Target sequence: MPTLRPLQPMMLIGYDMQSLKEFKRKTALTRSLSVFTRQELNFCECRASAASSLAGIFCAKEAFIKAISSMHSTPAFMFTDIDVQHEPNGRPYLAIRSAISVFMSDQCLAADLSITHTADIAGAIVIVANKVMSNG

Starting nanobody sequence: QVQLQESGGGLVQAGGSLRLSCAASGSITDGNTMGWYRQAPGKQREFVAISPLGRIYYAGSVKGRFTISRDNAKNTVYLQMNSLEPEDTAVYYCNVYVDEKSYWGQGTQVTVSA

Modelled complex:
Amino acid sequence: MPTLRPLQPMMLIGYDMQSLKEFKRKTALTRSLSVFTRQELNFCECRASAASSLAGIFCAKEAFIKAISSMHSTPAFMFTDIDVQHEPNGRPYLAIRSAISVFMSDQCLAADLSITHTADIAGAIVIVANKVMSNG
Amino acid sequence: QVQLQESGGGLVQAGGSLRLSCAASGSITDGNTMGWYRQAPGKQREFVAISPLGRIYYAGSVKGRFTISRDNAKNTVYLQMNSLEPEDTAVYYCNVYVDEKSYWGQGTQVTVSA
């Protein structure tokens, strides 16, 4: 049972941008199950521009990795352990899995993200920060 | 279906350098993620460096000292390790993720003496 004092406040930010032209040139990678989960691929196949949607998801994974990589030590993870899901209203969120999920829970960390893209660029920002205890 | 063989480990003095190699057999494409991980005795295996989709990411503890590179013609990934510290002592593993499966090599021991 944990008896330790709460960790020091922490806020980590990751940011990534990806040229859609460059991303599309890597066609062997746009449906890669080494990077994307089946759920992510299925979500993007129903969209008008699947490659653009996948580029946004890739940026989100990269932004998360950049945020968490600033910590001294990070457990082993696969890109598919960083699973970008969508609420019914279309809002994206991170479903973190496996050892990295346990690591985040042990550190009392939560992540949030925003994804955007234009005709030419996909981008994402991720914030990883300590969970705030409710007043409840 | 995929076999990985790490090499290049050994004993080195602090401040020294080593270059690890990971040769893959089987069907590997540019779309597959390859990377390096390490595990010290009594510790969890940790991320060191990966190179998905032409991007490169390093763990904070090795950034600036280690460099990953890839030779697609030889299906080989390299890890150049400079300014080695005793805390880098671990078994280093190569990994590739193909068709929803992770494949790991047997590892190569790196020992950095003070």

The target was a protein from Acidithiobacillus containing a 4'-phosphopantetheinyl transferase domain. All structures and effects described here came from computation, not experiment. Residues are numbered sequentially along each chain, rather than by an antibody convention.

The starting nanobody met the target in three regions. Its CDR1 and CDR3 lay along the target's Leu33–Ser34 loop, with CDR3 also reaching Arg38 and Met78. Its CDR2 covered hydrophobic Val35, Phe58 and Phe79, beside charged Asp16, Glu62 and Lys66. Its framework followed the target's His72–Met78 loop, partly through backbone hydrogen bonds.

## Variant 1: position 97

The first mutation put arginine in place of Tyr97, a CDR3 residue that rested against the target's Leu33, Ser34 and Met78. For this variant, predicted binding was higher, and it became the best design so far.

Arg97 gave up Leu33, kept the other contacts and hydrogen-bonded to the target's Thr80, while the binder's Asp99 gained a backbone bond with Ser34. A flexible chain with a polar tip may have suited this partly polar surface better than a rigid ring.

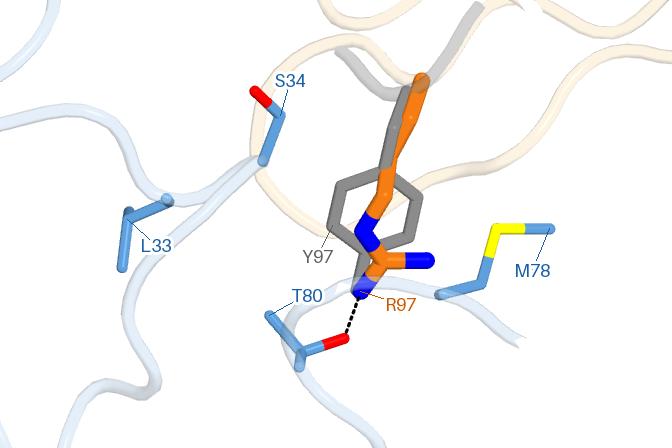
Arginine (orange) in place of Tyr97 (gray), with the target's Leu33, Ser34, Met78 and Thr80 in blue. Only one of the repeated predictions is pictured each time, with dashes for its possible hydrogen bonds; the text follows the consensus of the predictions, so the two can differ.

## Variant 2: positions 33 and 95

Arginine went in place of Thr33 in CDR1, and glutamine in place of Asn95 in CDR3. The threonine had hydrogen-bonded to the target's Ser34, and the asparagine had grazed Met78. With these mutations, predicted binding came out far weaker than for the best design so far.

The variant could not be placed reliably on the target. The longer side chains may have crowded the interface, but neither could be blamed alone.

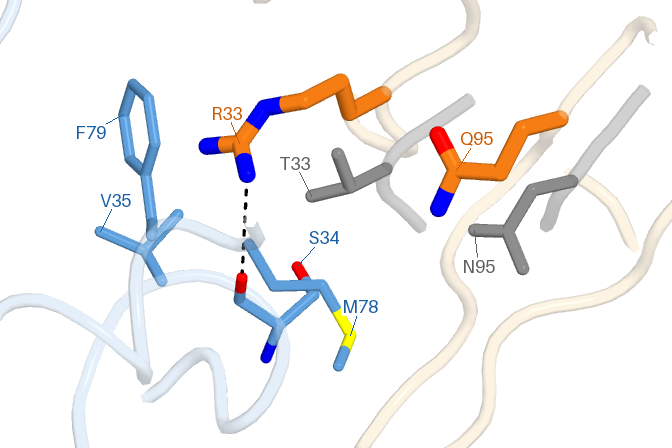
Arginine in place of Thr33 and glutamine in place of Asn95, with the target's Ser34, Val35, Met78 and Phe79.

## Variant 3: positions 30 and 55

This variant carried leucine in place of Asp30, which had no lasting target contact, and tyrosine in place of Arg55. That CDR2 arginine formed salt bridges with the target's Asp16 and Glu62 and touched Phe58, but lay near the positive Lys26. The pair was predicted to be binding-neutral and was not kept.

Leu30 found no steady partner either. Tyr55 lay against the target's Phe58 and Gln18, hydrogen-bonding to the latter. These contacts, and relief from charge repulsion, may have offset the lost salt bridges.

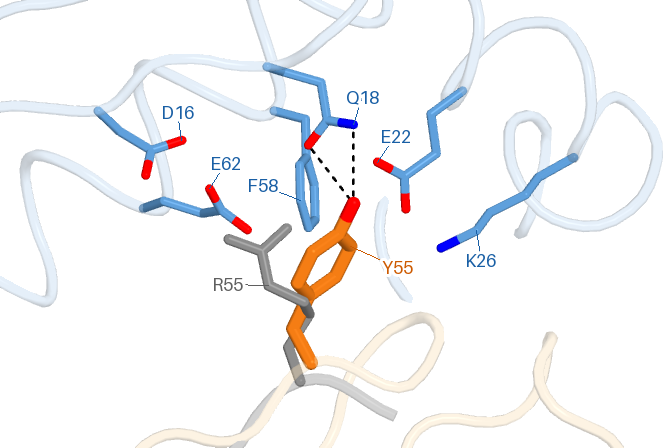
Tyrosine in place of Arg55, with the target's Asp16, Gln18, Lys26, Phe58 and Glu62.

## Variant 4: position 33

Proline in place of Thr33 removed the CDR1 residue that hydrogen-bonded to the target's Ser34. In terms of predicted binding, this was an improvement over the best design so far, and it was carried forward with Arg97.

Pro33 nestled against the target's Ser34 and Val35, and the binder's Asn32 now bonded to Ser34. The compact ring probably supplied nonpolar contact and stiffened the loop, while its neighbour satisfied the serine.

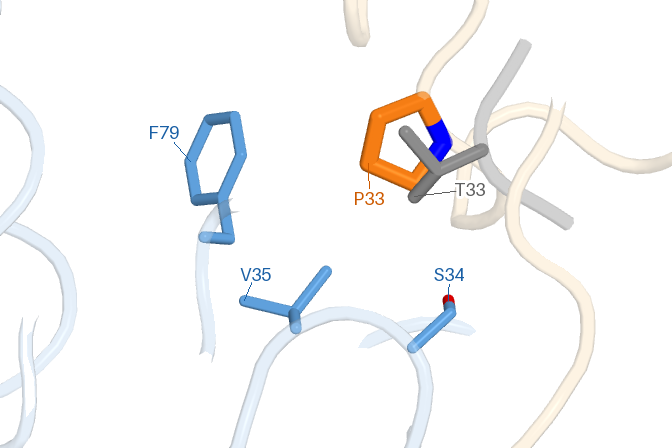
Proline in place of Thr33, with the target's Ser34, Val35 and Phe79.

## Variant 5: position 99

Next came glutamate in place of Asp99, a CDR3 residue whose backbone bonded to that of the target's Ser34. The mutation left the modelled complex about as stable as before and was not adopted.

Glu99 kept that bond and added another to Ser34, while the binder's Asn32 lost its own. Because this position bonded through its backbone, side-chain length probably mattered little.

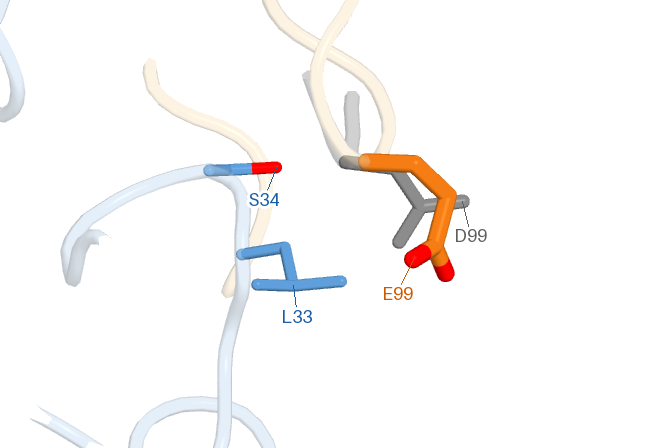
Glutamate in place of Asp99, with the target's Leu33 and Ser34.

## Variant 6: position 57

Glutamate was put in place of Tyr57. This CDR2 tyrosine hydrogen-bonded to the target's Glu62 and lay along a helix across Glu62, Ile65 and Lys66. For this variant, predicted binding was far lower.

No dependable binding pose emerged. The mutation removed both a ring and a hydrogen-bond donor, and probably set a negative charge against Glu62, a cost that nearby Lys66 apparently could not repay.

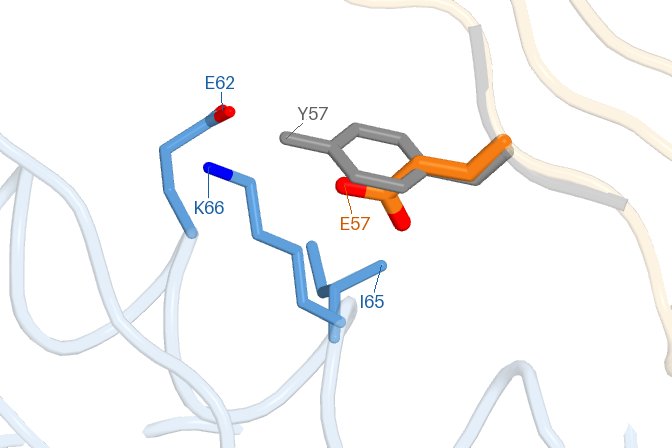
Glutamate in place of Tyr57, laid onto the earlier design's pose, with the target's Glu62, Ile65 and Lys66.

## Variant 7: positions 97 and 102

Two CDR3 mutations came together: tryptophan in place of Arg97 and isoleucine in place of Ser102. The arginine contacted the target's Ser34, Met78 and Thr80, while the serine only brushed Met78. With this pair, computed binding came out much weaker than for the best design so far.

Trp97 touched the same residues and bonded to the target's Leu33 and Ser34, and Ile102 leaned on Met78. Elsewhere, however, the binder's Pro33, Tyr57 and Ser61 each lost a contact. The added bulk, from either mutation or both, may have shifted the nanobody's seating.

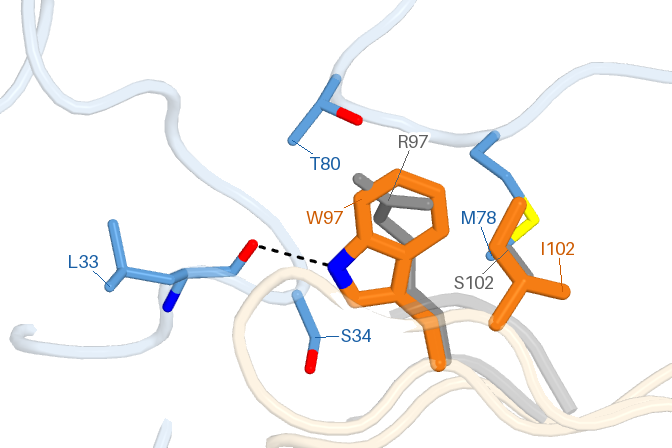
Tryptophan in place of Arg97 and isoleucine in place of Ser102, with the target's Leu33, Ser34, Met78 and Thr80.

## Variant 8: positions 57 and 102

Tryptophan in place of Tyr57, which bonded to the target's Glu62 and covered Ile65 and Lys66, was combined with glutamine in place of Ser102, at the edge of Met78. The combination was a large predicted loss for binding.

Trp57 covered the same helix but made no hydrogen bond to Glu62. Gln102 settled against the target's Met78, and the binder's Arg97 lost touch with it. The missing bond was a plausible cause, though the mutations were not separated.

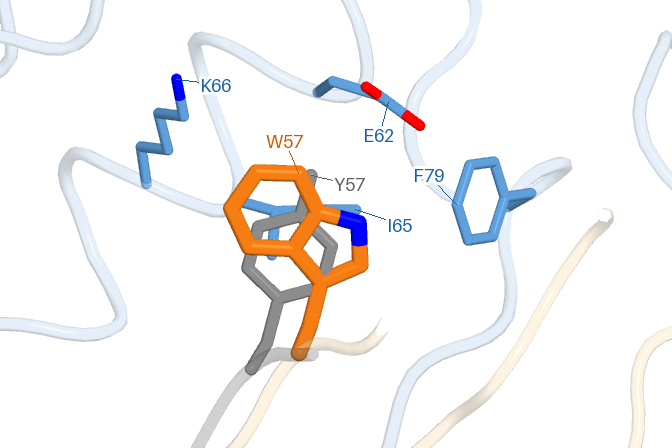
Tryptophan in place of Tyr57, with the target's Glu62, Ile65, Lys66 and Phe79.

## Variant 9: position 100

Asparagine went in place of Glu100, which reached from CDR3 to touch the target's Leu33 and form a salt bridge with Arg38. In terms of predicted binding, this was a step backward from the best design so far.

Asn100 retained only Leu33, and the binder's Asp99 lost its backbone bond to the target's Ser34. Shorter and uncharged, asparagine could not sustain the salt bridge, which had probably helped anchor the loop.

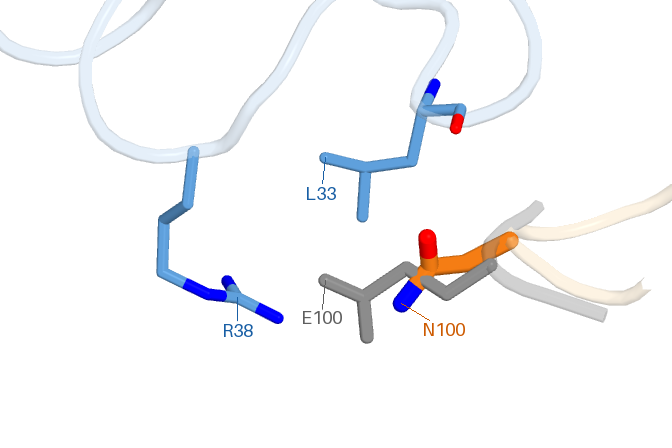
Asparagine in place of Glu100, with the target's Leu33 and Arg38.

## Variant 10: position 97

This variant had asparagine in place of Arg97, which lay against the target's Ser34 and Met78 and bonded to Thr80. The mutation destabilized the modelled complex and was set aside.

Asn97 touched Met78 and bonded to Ser34 through its backbone, but did not reach Thr80. In this setting, the shorter side chain apparently gave up more than it recovered.

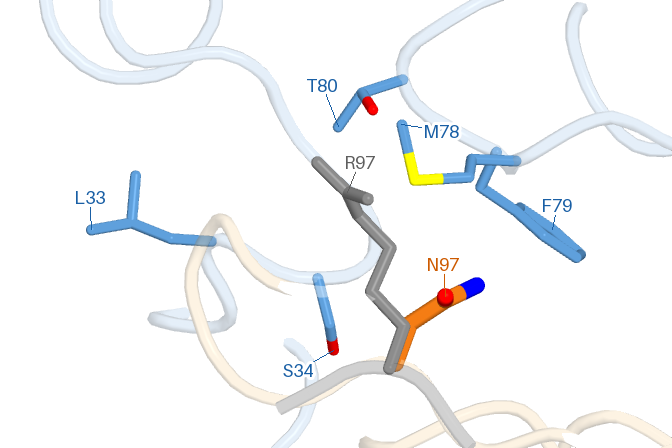
Asparagine in place of Arg97, with the target's Leu33, Ser34, Met78, Phe79 and Thr80.

## Variant 11: position 29

Isoleucine was put in place of Thr29, a CDR1 residue that just skimmed the target's Ala28. For this variant, predicted binding held steady, and the mutation was not retained.

Ile29 made no persistent contact. At the rim of the interface, a more hydrophobic side chain probably had nothing to bury itself against.

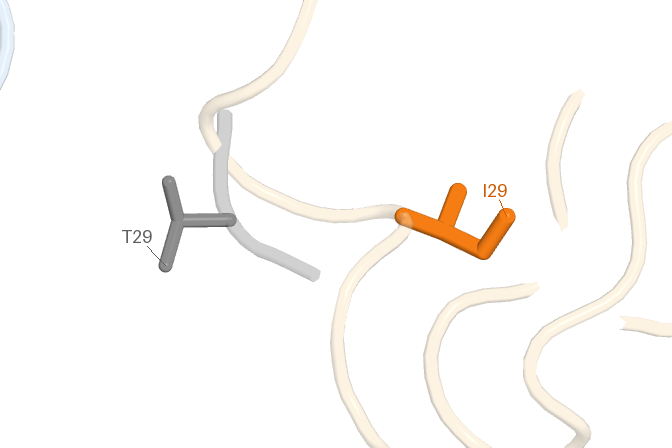
Isoleucine in place of Thr29, with the old binder laid onto the new pose and no target residue close enough to draw.

## Variant 12: position 33

Leucine went in place of Pro33, which sat against the target's Ser34 and Val35. With leucine, predicted binding came out weaker than for the best design so far.

Leu33 of the binder reached the target's Phe79 but left both former partners. Hydrophobicity alone seemed insufficient here; proline's compact shape or backbone restraint probably mattered too.

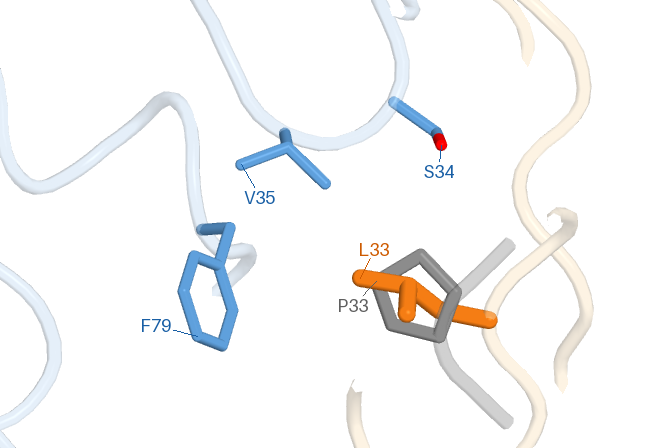
Leucine in place of Pro33, with the target's Ser34, Val35 and Phe79.

## Variant 13: positions 57 and 97

Histidine in place of Tyr57 was paired with asparagine in place of Arg97. The tyrosine contacted the target's Glu62, Ile65 and Lys66, and the arginine Ser34, Met78 and Thr80. The pair was a predicted gain for binding, and both joined Pro33 in the best design so far.

His57 preserved the helix contacts, including the hydrogen bond to Glu62, while Asn97 made only a backbone bond to Ser34. The binder's Tyr37, Leu53 and Arg55 gained contacts with the target's Met78, Val35 and Phe58, respectively. Since Asn97 alone had been unfavorable, the comparison pointed to histidine, at least alongside that asparagine. Its smaller ring may have let CDR2 settle closer.

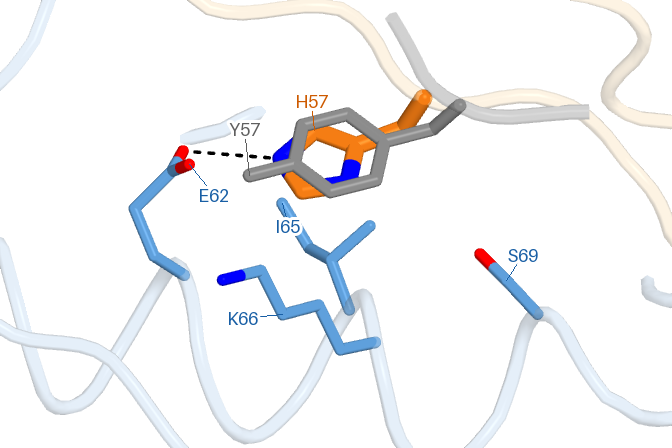
Histidine in place of Tyr57, with the target's Glu62, Ile65, Lys66 and Ser69.

## Variant 14: positions 53 and 97

This variant combined isoleucine in place of Leu53, which rested on the target's Val35 and Phe58, with tyrosine in place of Asn97, whose backbone bonded to Ser34. In terms of predicted binding, it was a long step backward from the best design so far.

Ile53 left both hydrophobic partners for the target's Leu29. Tyr97 contacted Ser34, Met78 and Thr80, even bonding to the last, but the framework's Tyr37, Gln44 and Arg45 each lost a contact. Isoleucine's branching near the backbone, the restored ring, or both may have disturbed the fit.

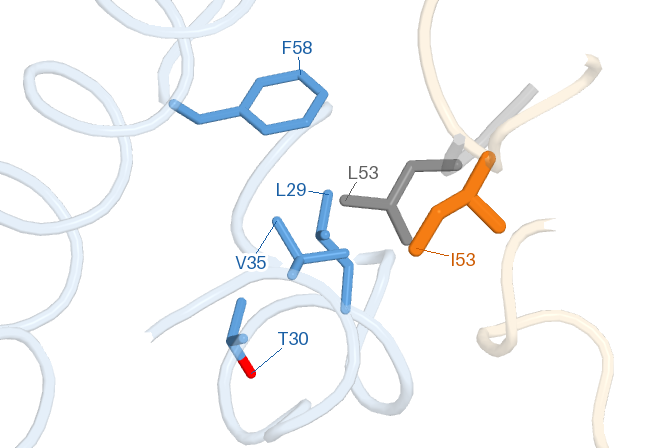
Isoleucine in place of Leu53, with the target's Leu29, Thr30, Val35 and Phe58.

## Variant 15: positions 52 and 98

Leucine in place of Pro52, a CDR2 residue touching the target's Phe79, came with asparagine in place of Val98, which scarcely met Ser34. Together they stabilized the modelled complex, and both were kept.

Leu52 spanned the target's Val35, Phe58 and Phe79, taking over the first two from the binder's Leu53, while Pro33 and Ile50 also closed on Phe79. Asn98 remained peripheral. Fuller coverage of the hydrophobic patch was the likeliest explanation, although leucine was never tried alone.

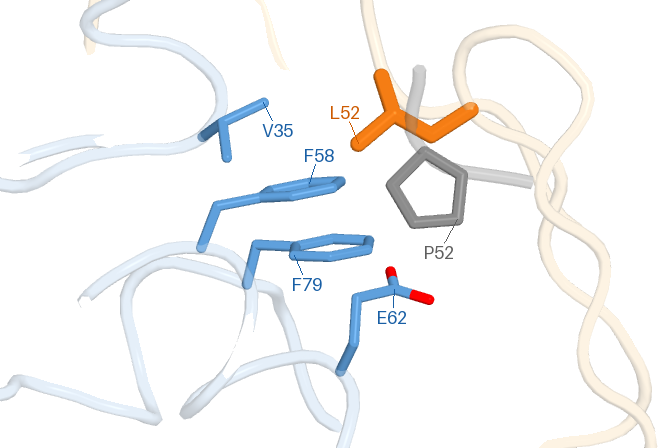
Leucine in place of Pro52, with the target's Val35, Phe58, Glu62 and Phe79.

## The resulting design

Variant 15 was the best overall, with a confidently modelled interface and far stronger predicted binding than the start. It differed from the starting nanobody at Pro33, Leu52, His57, Asn97 and Asn98.

Final sequence: QVQLQESGGGLVQAGGSLRLSCAASGSITDGNPMGWYRQAPGKQREFVAISLLGRIHYAGSVKGRFTISRDNAKNTVYLQMNSLEPEDTAVYYCNVNNDEKSYWGQGTQVTVSA

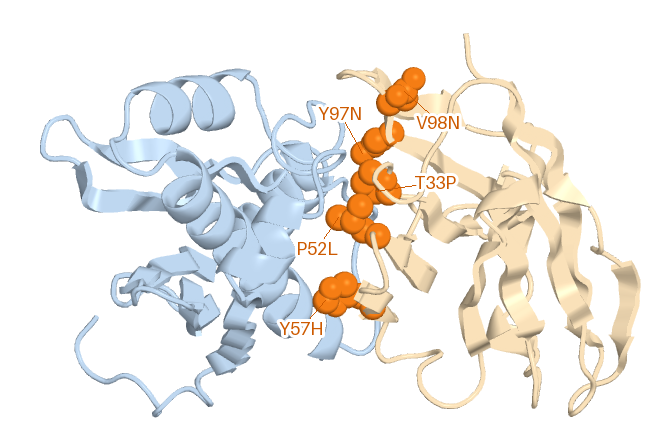
The final complex, with the target pale blue, the binder pale orange and the side chains that differ from the start as orange spheres.

The predictions favored nonpolar cover for the target's Val35, Phe58 and Phe79, supplied by a compact proline at binder position 33 and leucine at 52. At 57 they favored a modest ring able to hydrogen-bond to the target's Glu62, and at 100 a glutamate reaching Arg38. Position 97 depended on context: arginine served alongside Tyr57, and asparagine was accommodated alongside His57. The framework, never mutated, held the target's His72–Met78 loop, while changes at binder positions 29, 30, 55 and 99 made little predicted difference.

The predictions argued against an acid at 57, leucine at 33 and loss of the charge at 100. Large rings at 97, tryptophan at 57, isoleucine at 53, arginine at 33 and longer side chains at 95 or 102 also warranted caution, though the evidence came mostly from paired mutations. Extra local contacts counted for little when the rest of the modelled interface loosened.